# Side-chain replacements in a minibinder against VraC

The target was the Staphylococcus protein VraC.

Target sequence: MQLYLKDGMEIREVQFTNEEVQNYCELLNIKYDHYVPTLMCAKLWPQFELFQSFSKKPIILKETHIKTQHQLQVDCTYEATLHKVSQKLIKNIIKYTYGLEINKDKKHCMYIKQIFIEVR

Starting minibinder: GDEERAEELLEQFKKSFEEVKELRKRLGEYTKEEAKSIILNRLQSMVMRLIMLDQLKPSDEMKQEVLDALRELNKELNKAKEDVKAQ

Predicted structure:
């Protein structure tokens, strides 16, 4: 559920169901332990309108940085905030940085920073 | 359409598989932290492409081909991860 969208920031309630996580783990041969595999959080990005419009550009994912304080649990609702951190032109390359912060009950759980490039 | 887009994903997974094989041969050119970052980025990109596939409605045959290529890429990336740990 979208809670906020303005000025390069979008806040949504997000959840990974037990079934979704089990199916992902089976596909990628990961032991299911009732927690959400960290890389599965990539599934959150397309849920954001901010990312949907951005992803129409001819962009390439260049870097991913993940800091985890608390691994996400299945069937729990979290607050995810996606924000555009920066956009920089370096010669013929536009560098975009987006951050996704995941919180629960005002506690920080995870931060994912992704750097995309577009060649002009 | 959807079949053509799924075929593009198949090509991307096959290309990525070959690139990871080359990465594994050249891991000594990177610090441990650089190698970990490169592998993480490729794993994340693989997962994002899997999500793109979920939004398409290709033929069952094409979908299975893409998933098979994804599984092979995942295996190779995990081997790369183990290689970095052995450094």
């Amino acid at each position: 559920m979208q809670l906020y969208l303005k000025d390069g920031m979008e806040i949504r309630e997000v959840q990974f169901t037990n079934e979704e996580v089990q199916n992902y783990c089976e596909l990628l041969n990961i032991k299911y332990d009732h927690y959400v595999p960290t890389l599965m959080c990539a599934k959150l990005w397309p849920q954001f309108e901010l990312f949907q419009s951005f992803s129409k550009k001819p962009i390439i994912l260049k870097e991913t940085h993940i800091k985890t304080q608390h691994q996400l649990q299945v069937d729990c609702t979290y607050e995810a905030t996606l924000h555009k951190v920066s956009q920089k032109l370096i010669k013929n390359i536009i560098k975009y940085t987006y951050g996704l912060e995941i919180n629960k009950d005002k506690k920080h759980c995870m931060y994912i920073k992704q750097i995309f490039i577009e060649v002009r | 359409g959807d079949e053509e887009r799924a075929e593009e994903l198949l090509e991307q997974f096959k290309k990525s598989f070959e690139e990871v094989k080359e990465l594994r041969k050249r891991l000594g050119e990177y610090t441990k932290e650089e190698a970990k970052s490169i592998i993480l980025n490729r794993l994340q990109s693989m997962v994002m492409r899997l999500i793109m596939l979920d939004q398409l409605k290709p033929s069952d045959e094409m979908k299975q081909e893409v998933l098979d290529a994804l599984r092979e890429l995942n295996k190779e990336l995990n081997k790369a991860k183990e290689d970095v740990k052995a450094q």

Every structure and binding outcome here came from computation, with nothing measured experimentally.

## 1. R71L

Leucine replaced the binder's R71, which rested against target L27 from helix 3. Carrying R71L, the modelled complex appeared far less stable than the starting one. No reliable pose emerged, leaving the cause unclear.

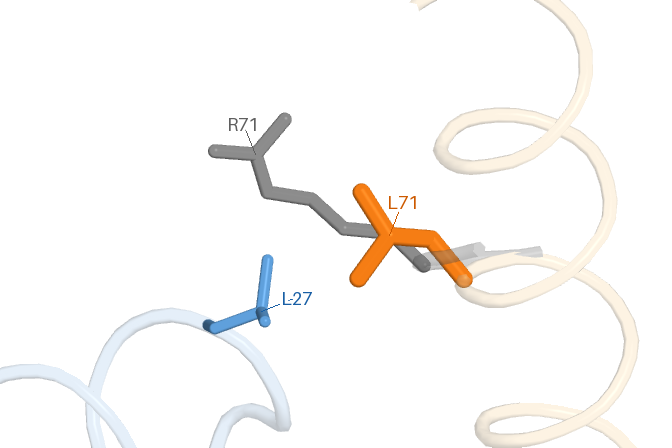
R71L beside target L27, with the old side chain gray, the new one orange and target residues blue. Here and below, any dashes link polar atoms that lie close in one sampled model; the text follows the consensus of the predictions, so the two can differ.

## 2. M46Y

On helix 2, M46 leaned on target L28 and became tyrosine. In sum, the prediction was a major setback. The binder could not be placed with confidence; perhaps a rigid ring fitted poorly where flexible methionine had lain.

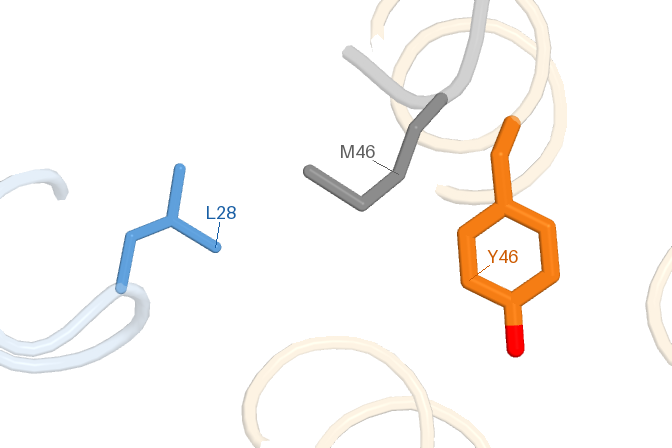
M46Y laid onto the earlier design's pose, near target L28.

## 3. N41M

Methionine replaced helix 2's N41, which touched target K62 and hydrogen-bonded to the backbone of K62 and E63. Following N41M, predicted binding fell sharply. There was no dependable pose, plausibly because methionine could not supply those hydrogen bonds.

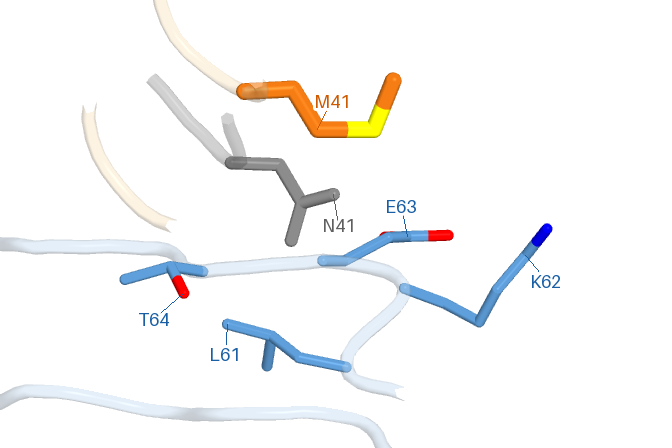
N41M with target L61, K62, E63 and T64.

## 4. Q44V

Q44, on helix 2, lay against target L61 and T64 and was exchanged for valine. Predicted affinity went up, making this variant the current lead. Valine kept both partners, although binder N41 stopped packing against target K62, and binder I51 against target A42. A nonpolar side chain probably suited this patch better than an amide.

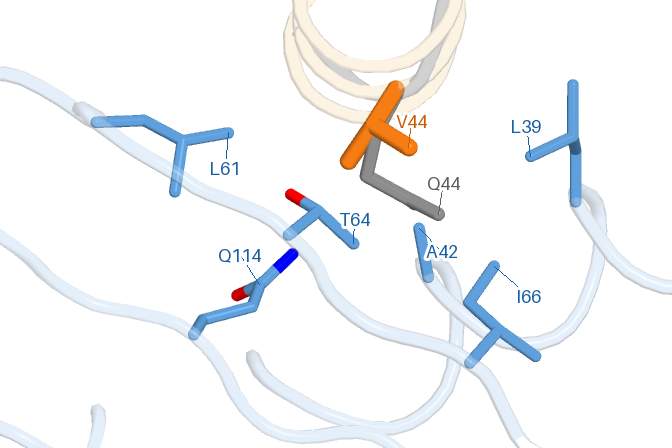
Q44V among target L39, A42, L61, T64, I66 and Q114.

## 5. L40S

Serine replaced L40, a helix 2 residue that only grazed target L39, T64 and I66 in the current lead. At this edge of the interface, L40S was predicted to disfavor binding. Serine made no lasting contact, and target L39 lost binder L43 while gaining binder V44. Leucine's bulk may have supported the neighboring packing.

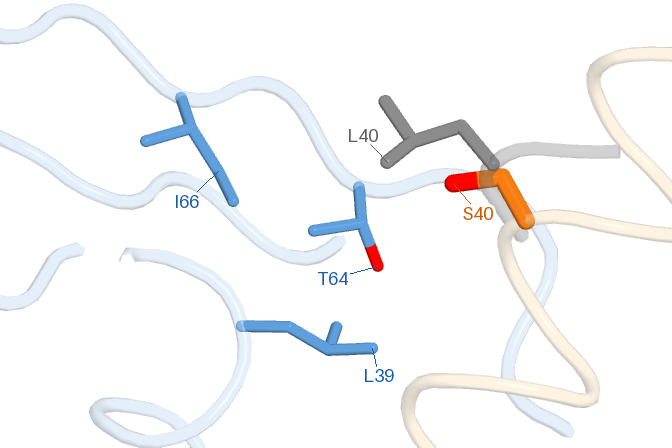
L40S near target L39, T64 and I66.

## 6. N74L

N74, on helix 3, touched target L28 and hydrogen-bonded to its backbone. With leucine there, the modelled complex looked much less stable than the current lead.

Leucine still met L28, but without the hydrogen bond, probably the costly loss. Binder R71 gained a bond to the backbone of target L27, while binder N41, M46 and V47 lost their packing against target L61, L28 and Y24, respectively.

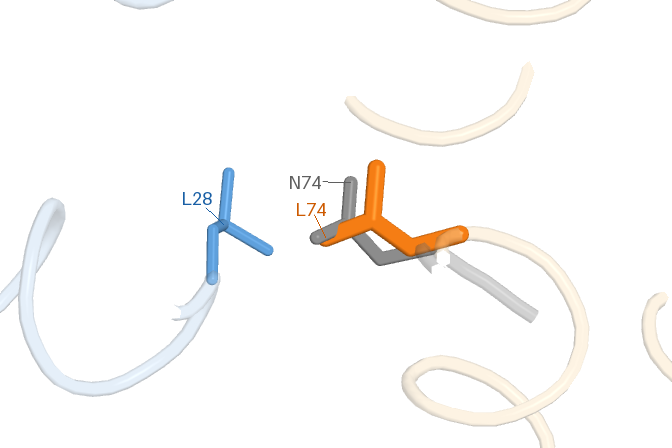
N74L beside target L28.

## 7. L70V

Helix 3's L70, which sat against target L27, was shortened to valine. The computed result was a large improvement, and this variant became the current lead. Valine still reached L27, and binder V47 picked up target M40. The smaller side chain may have let the helices settle more snugly onto the target.

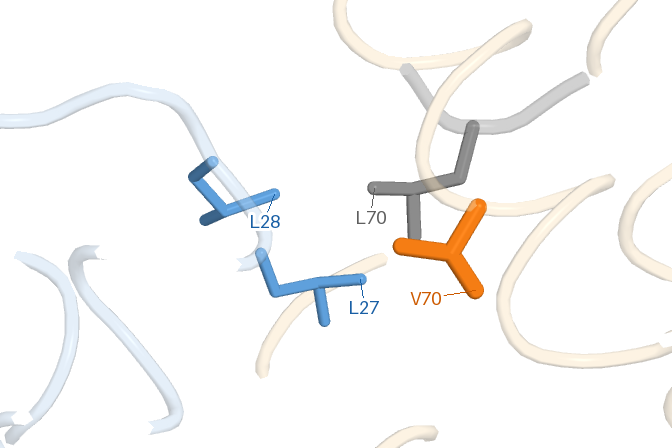
L70V with target L27 and L28.

## 8. N74K

Lysine replaced binder N74, still touching target L28 and bonded to its backbone. After this replacement, predicted binding was greatly reduced. No convincing pose formed. As with leucine, the likely problem was losing a short amide that matched the backbone's geometry.

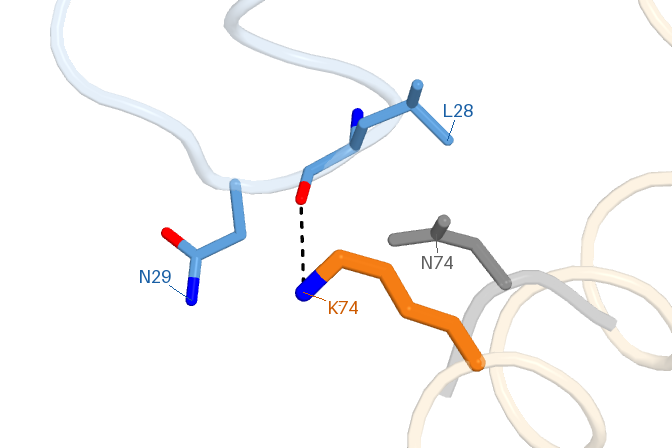
N74K near target L28 and N29.

## 9. L40M

Binder L40, now just brushing target L39 and T64, became methionine. Predicted affinity stayed about flat, and the current lead stood. Methionine made the same faint contacts, suggesting that either sizable nonpolar residue offered support that serine could not.

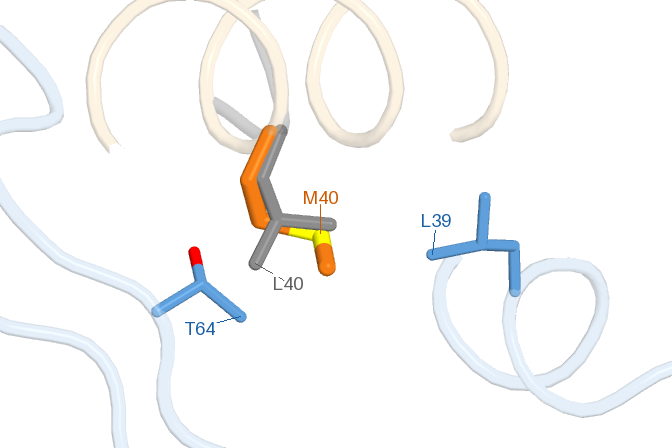
L40M beside target L39 and T64.

## 10. M46V

Valine took the place of binder M46, a partner of target L28. This replacement strongly disfavored binding in the model. Valine had no consistent contact with the target. If it was too short and tyrosine too bulky, methionine's slender reach would explain both results.

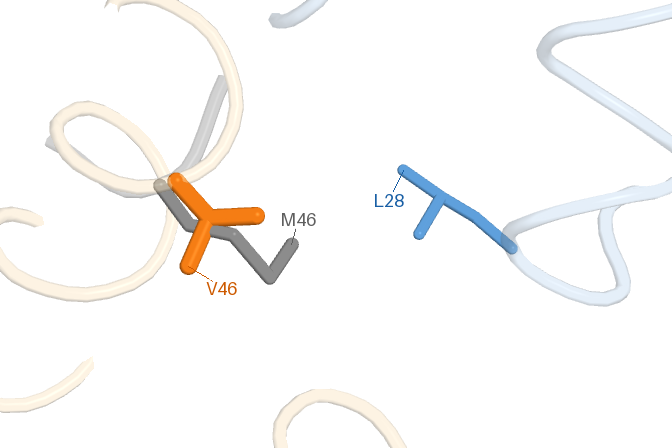
M46V near target L28.

## 11. N41S

Serine replaced binder N41, which by now lay against target L61 and E63 and hydrogen-bonded to the backbone of K62 and T64 and the T64 side chain. Carrying N41S, the modelled complex appeared less stable than the current lead.

Serine retained L61 and the bonds to T64 but lost K62 and E63, while binder V44 gained target A42. The shorter polar group apparently sustained only part of asparagine's network.

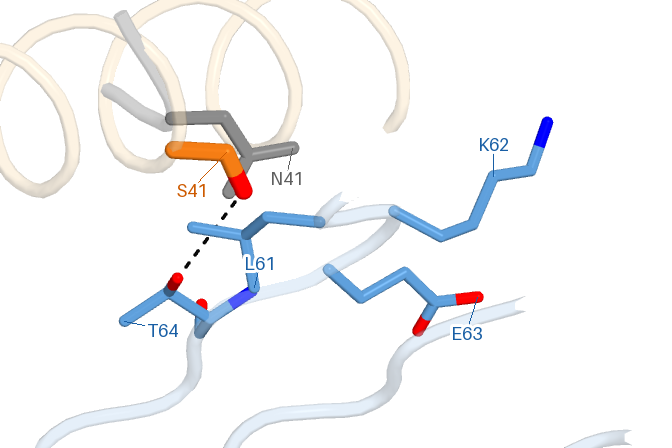
N41S with target L61, K62, E63 and T64.

## 12. D54E

On helix 2, D54 formed a salt bridge with target K43 and was lengthened to glutamate. The prediction amounted to a neutral change, so aspartate stayed. The bridge survived, suggesting that flexible lysine could accommodate either length of acid.

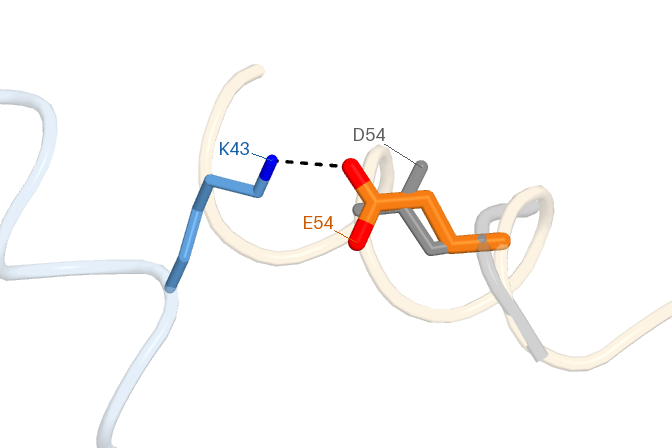
D54E beside target K43.

## 13. V44F

Binder V44, resting on target L61 and T64, became phenylalanine. Following V44F, predicted binding was essentially unaltered, and valine was retained.

The ring left L61, kept T64 and reached target A42, W45, I112 and Q114. Binder M48 also gained target P46, and binder L50 gained target K43. The site seemed to accept nonpolar groups of quite different sizes, though the contacts did not explain why broader packing brought no benefit.

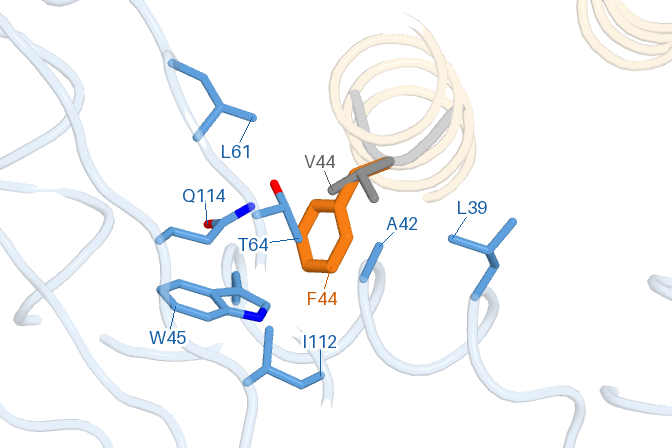
V44F among target L39, A42, W45, L61, T64, I112 and Q114.

## 14. V47A

Helix 2's V47, nestled among target Y24, M40, A42 and K43, was trimmed to alanine. Expected affinity dropped steeply. The model found no trustworthy pose, possibly because alanine gave up packing without offering another interaction in return.

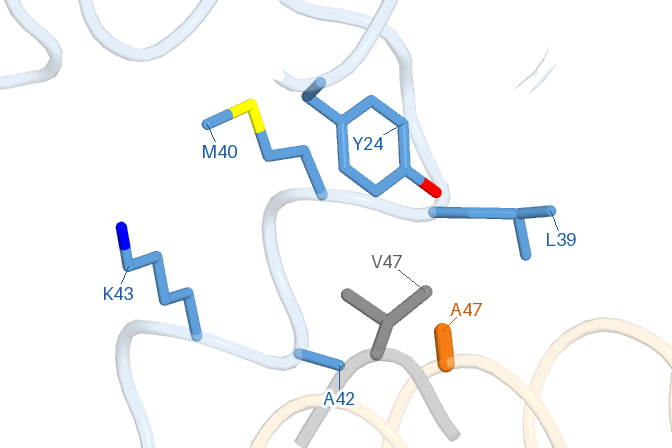
V47A among target Y24, L39, M40, A42 and K43.

## 15. I51G

Glycine replaced I51, which pressed against target K43 and P46 from helix 2. Within the binding region, I51G was predicted to favor binding, and this variant became the current lead.

Glycine only skimmed those residues, but binder M48 gained target Q114 and binder M52 gained target P46. Although glycine usually destabilizes helices, removing the branched isoleucine may have let its neighbors approach the target.

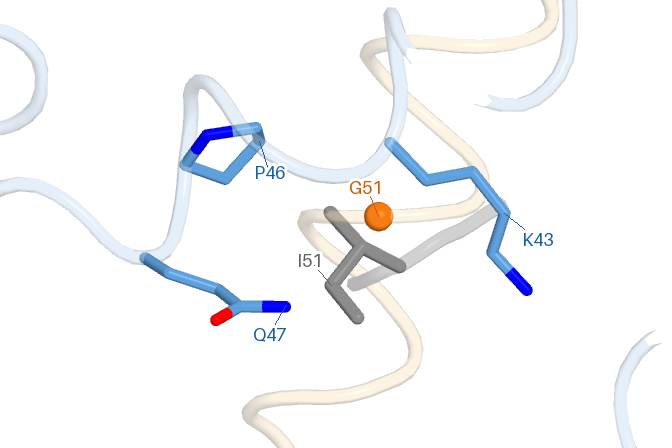
I51G near target K43, P46 and Q47.

## 16. G51Q

Binder G51, in light contact with target K43 and P46, became glutamine. Overall, the computed effect was neutral, and glycine remained. Glutamine hydrogen-bonded to K43 and lay along target K43, P46 and Q47, while binder M48 lost target Q114. These changes may have balanced out, suggesting that isoleucine's drawback was shape or chemistry more than size alone.

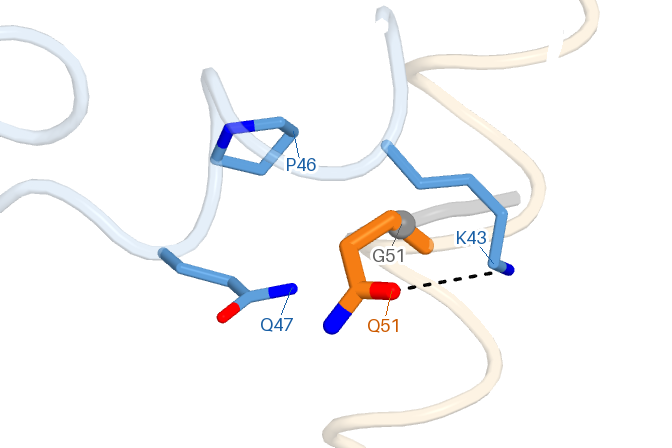
G51Q with target K43, P46 and Q47.

## 17. V47S

Serine replaced binder V47, still surrounded by target Y24, M40, A42 and K43. Predicted affinity held roughly level, leaving the current lead in place. Serine hydrogen-bonded to Y24, and binder L50 gained packing against target Y24 and K43. That bond, unavailable to alanine's side chain, may have helped offset the lost bulk.

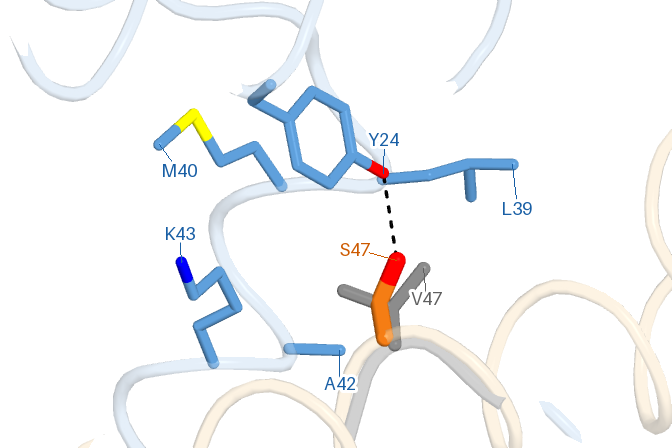
V47S among target Y24, L39, M40, A42 and K43.

## What the predictions favored

Variant 15 was the final lead. It combined Q44V, I51G and L70V and was predicted to bind far better than the start, with a confidently modelled interface.

Final sequence: GDEERAEELLEQFKKSFEEVKELRKRLGEYTKEEAKSIILNRLVSMVMRLGMLDQLKPSDEMKQEVLDAVRELNKELNKAKEDVKAQ

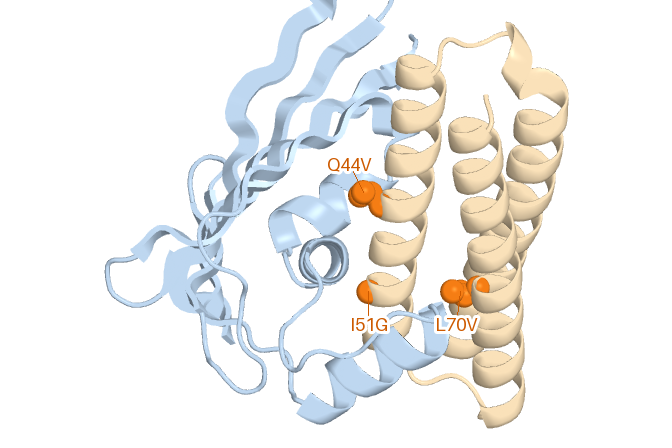
The final complex, with the target pale blue, the binder pale orange and side chains differing from the start as orange spheres.

The predictions favored asparagines at binder positions 41 and 74, where short amides could hydrogen-bond to VraC's backbone. Every replacement tried there did worse. Either acidic residue at position 54 paired with target K43.

Much of the remaining interface was nonpolar. Binder L50, L67, V70 and R71 gathered around target L27, with valine preferred to leucine at 70, while M46 supplied flexible reach to target L28. Binder L43 met target L39, and binder M48 and M52 covered the region around target W45, P46 and F51. Position 44 favored valine or phenylalanine over glutamine, and position 40 accepted leucine or methionine. Position 47 worked with valine's packing or serine's hydrogen bond, and position 51 with glycine or glutamine.

Besides disturbing the asparagines, the choices to avoid in the binder, according to the predictions, were serine at 40, tyrosine or valine at 46, alanine at 47, isoleucine at 51 and leucine at 71.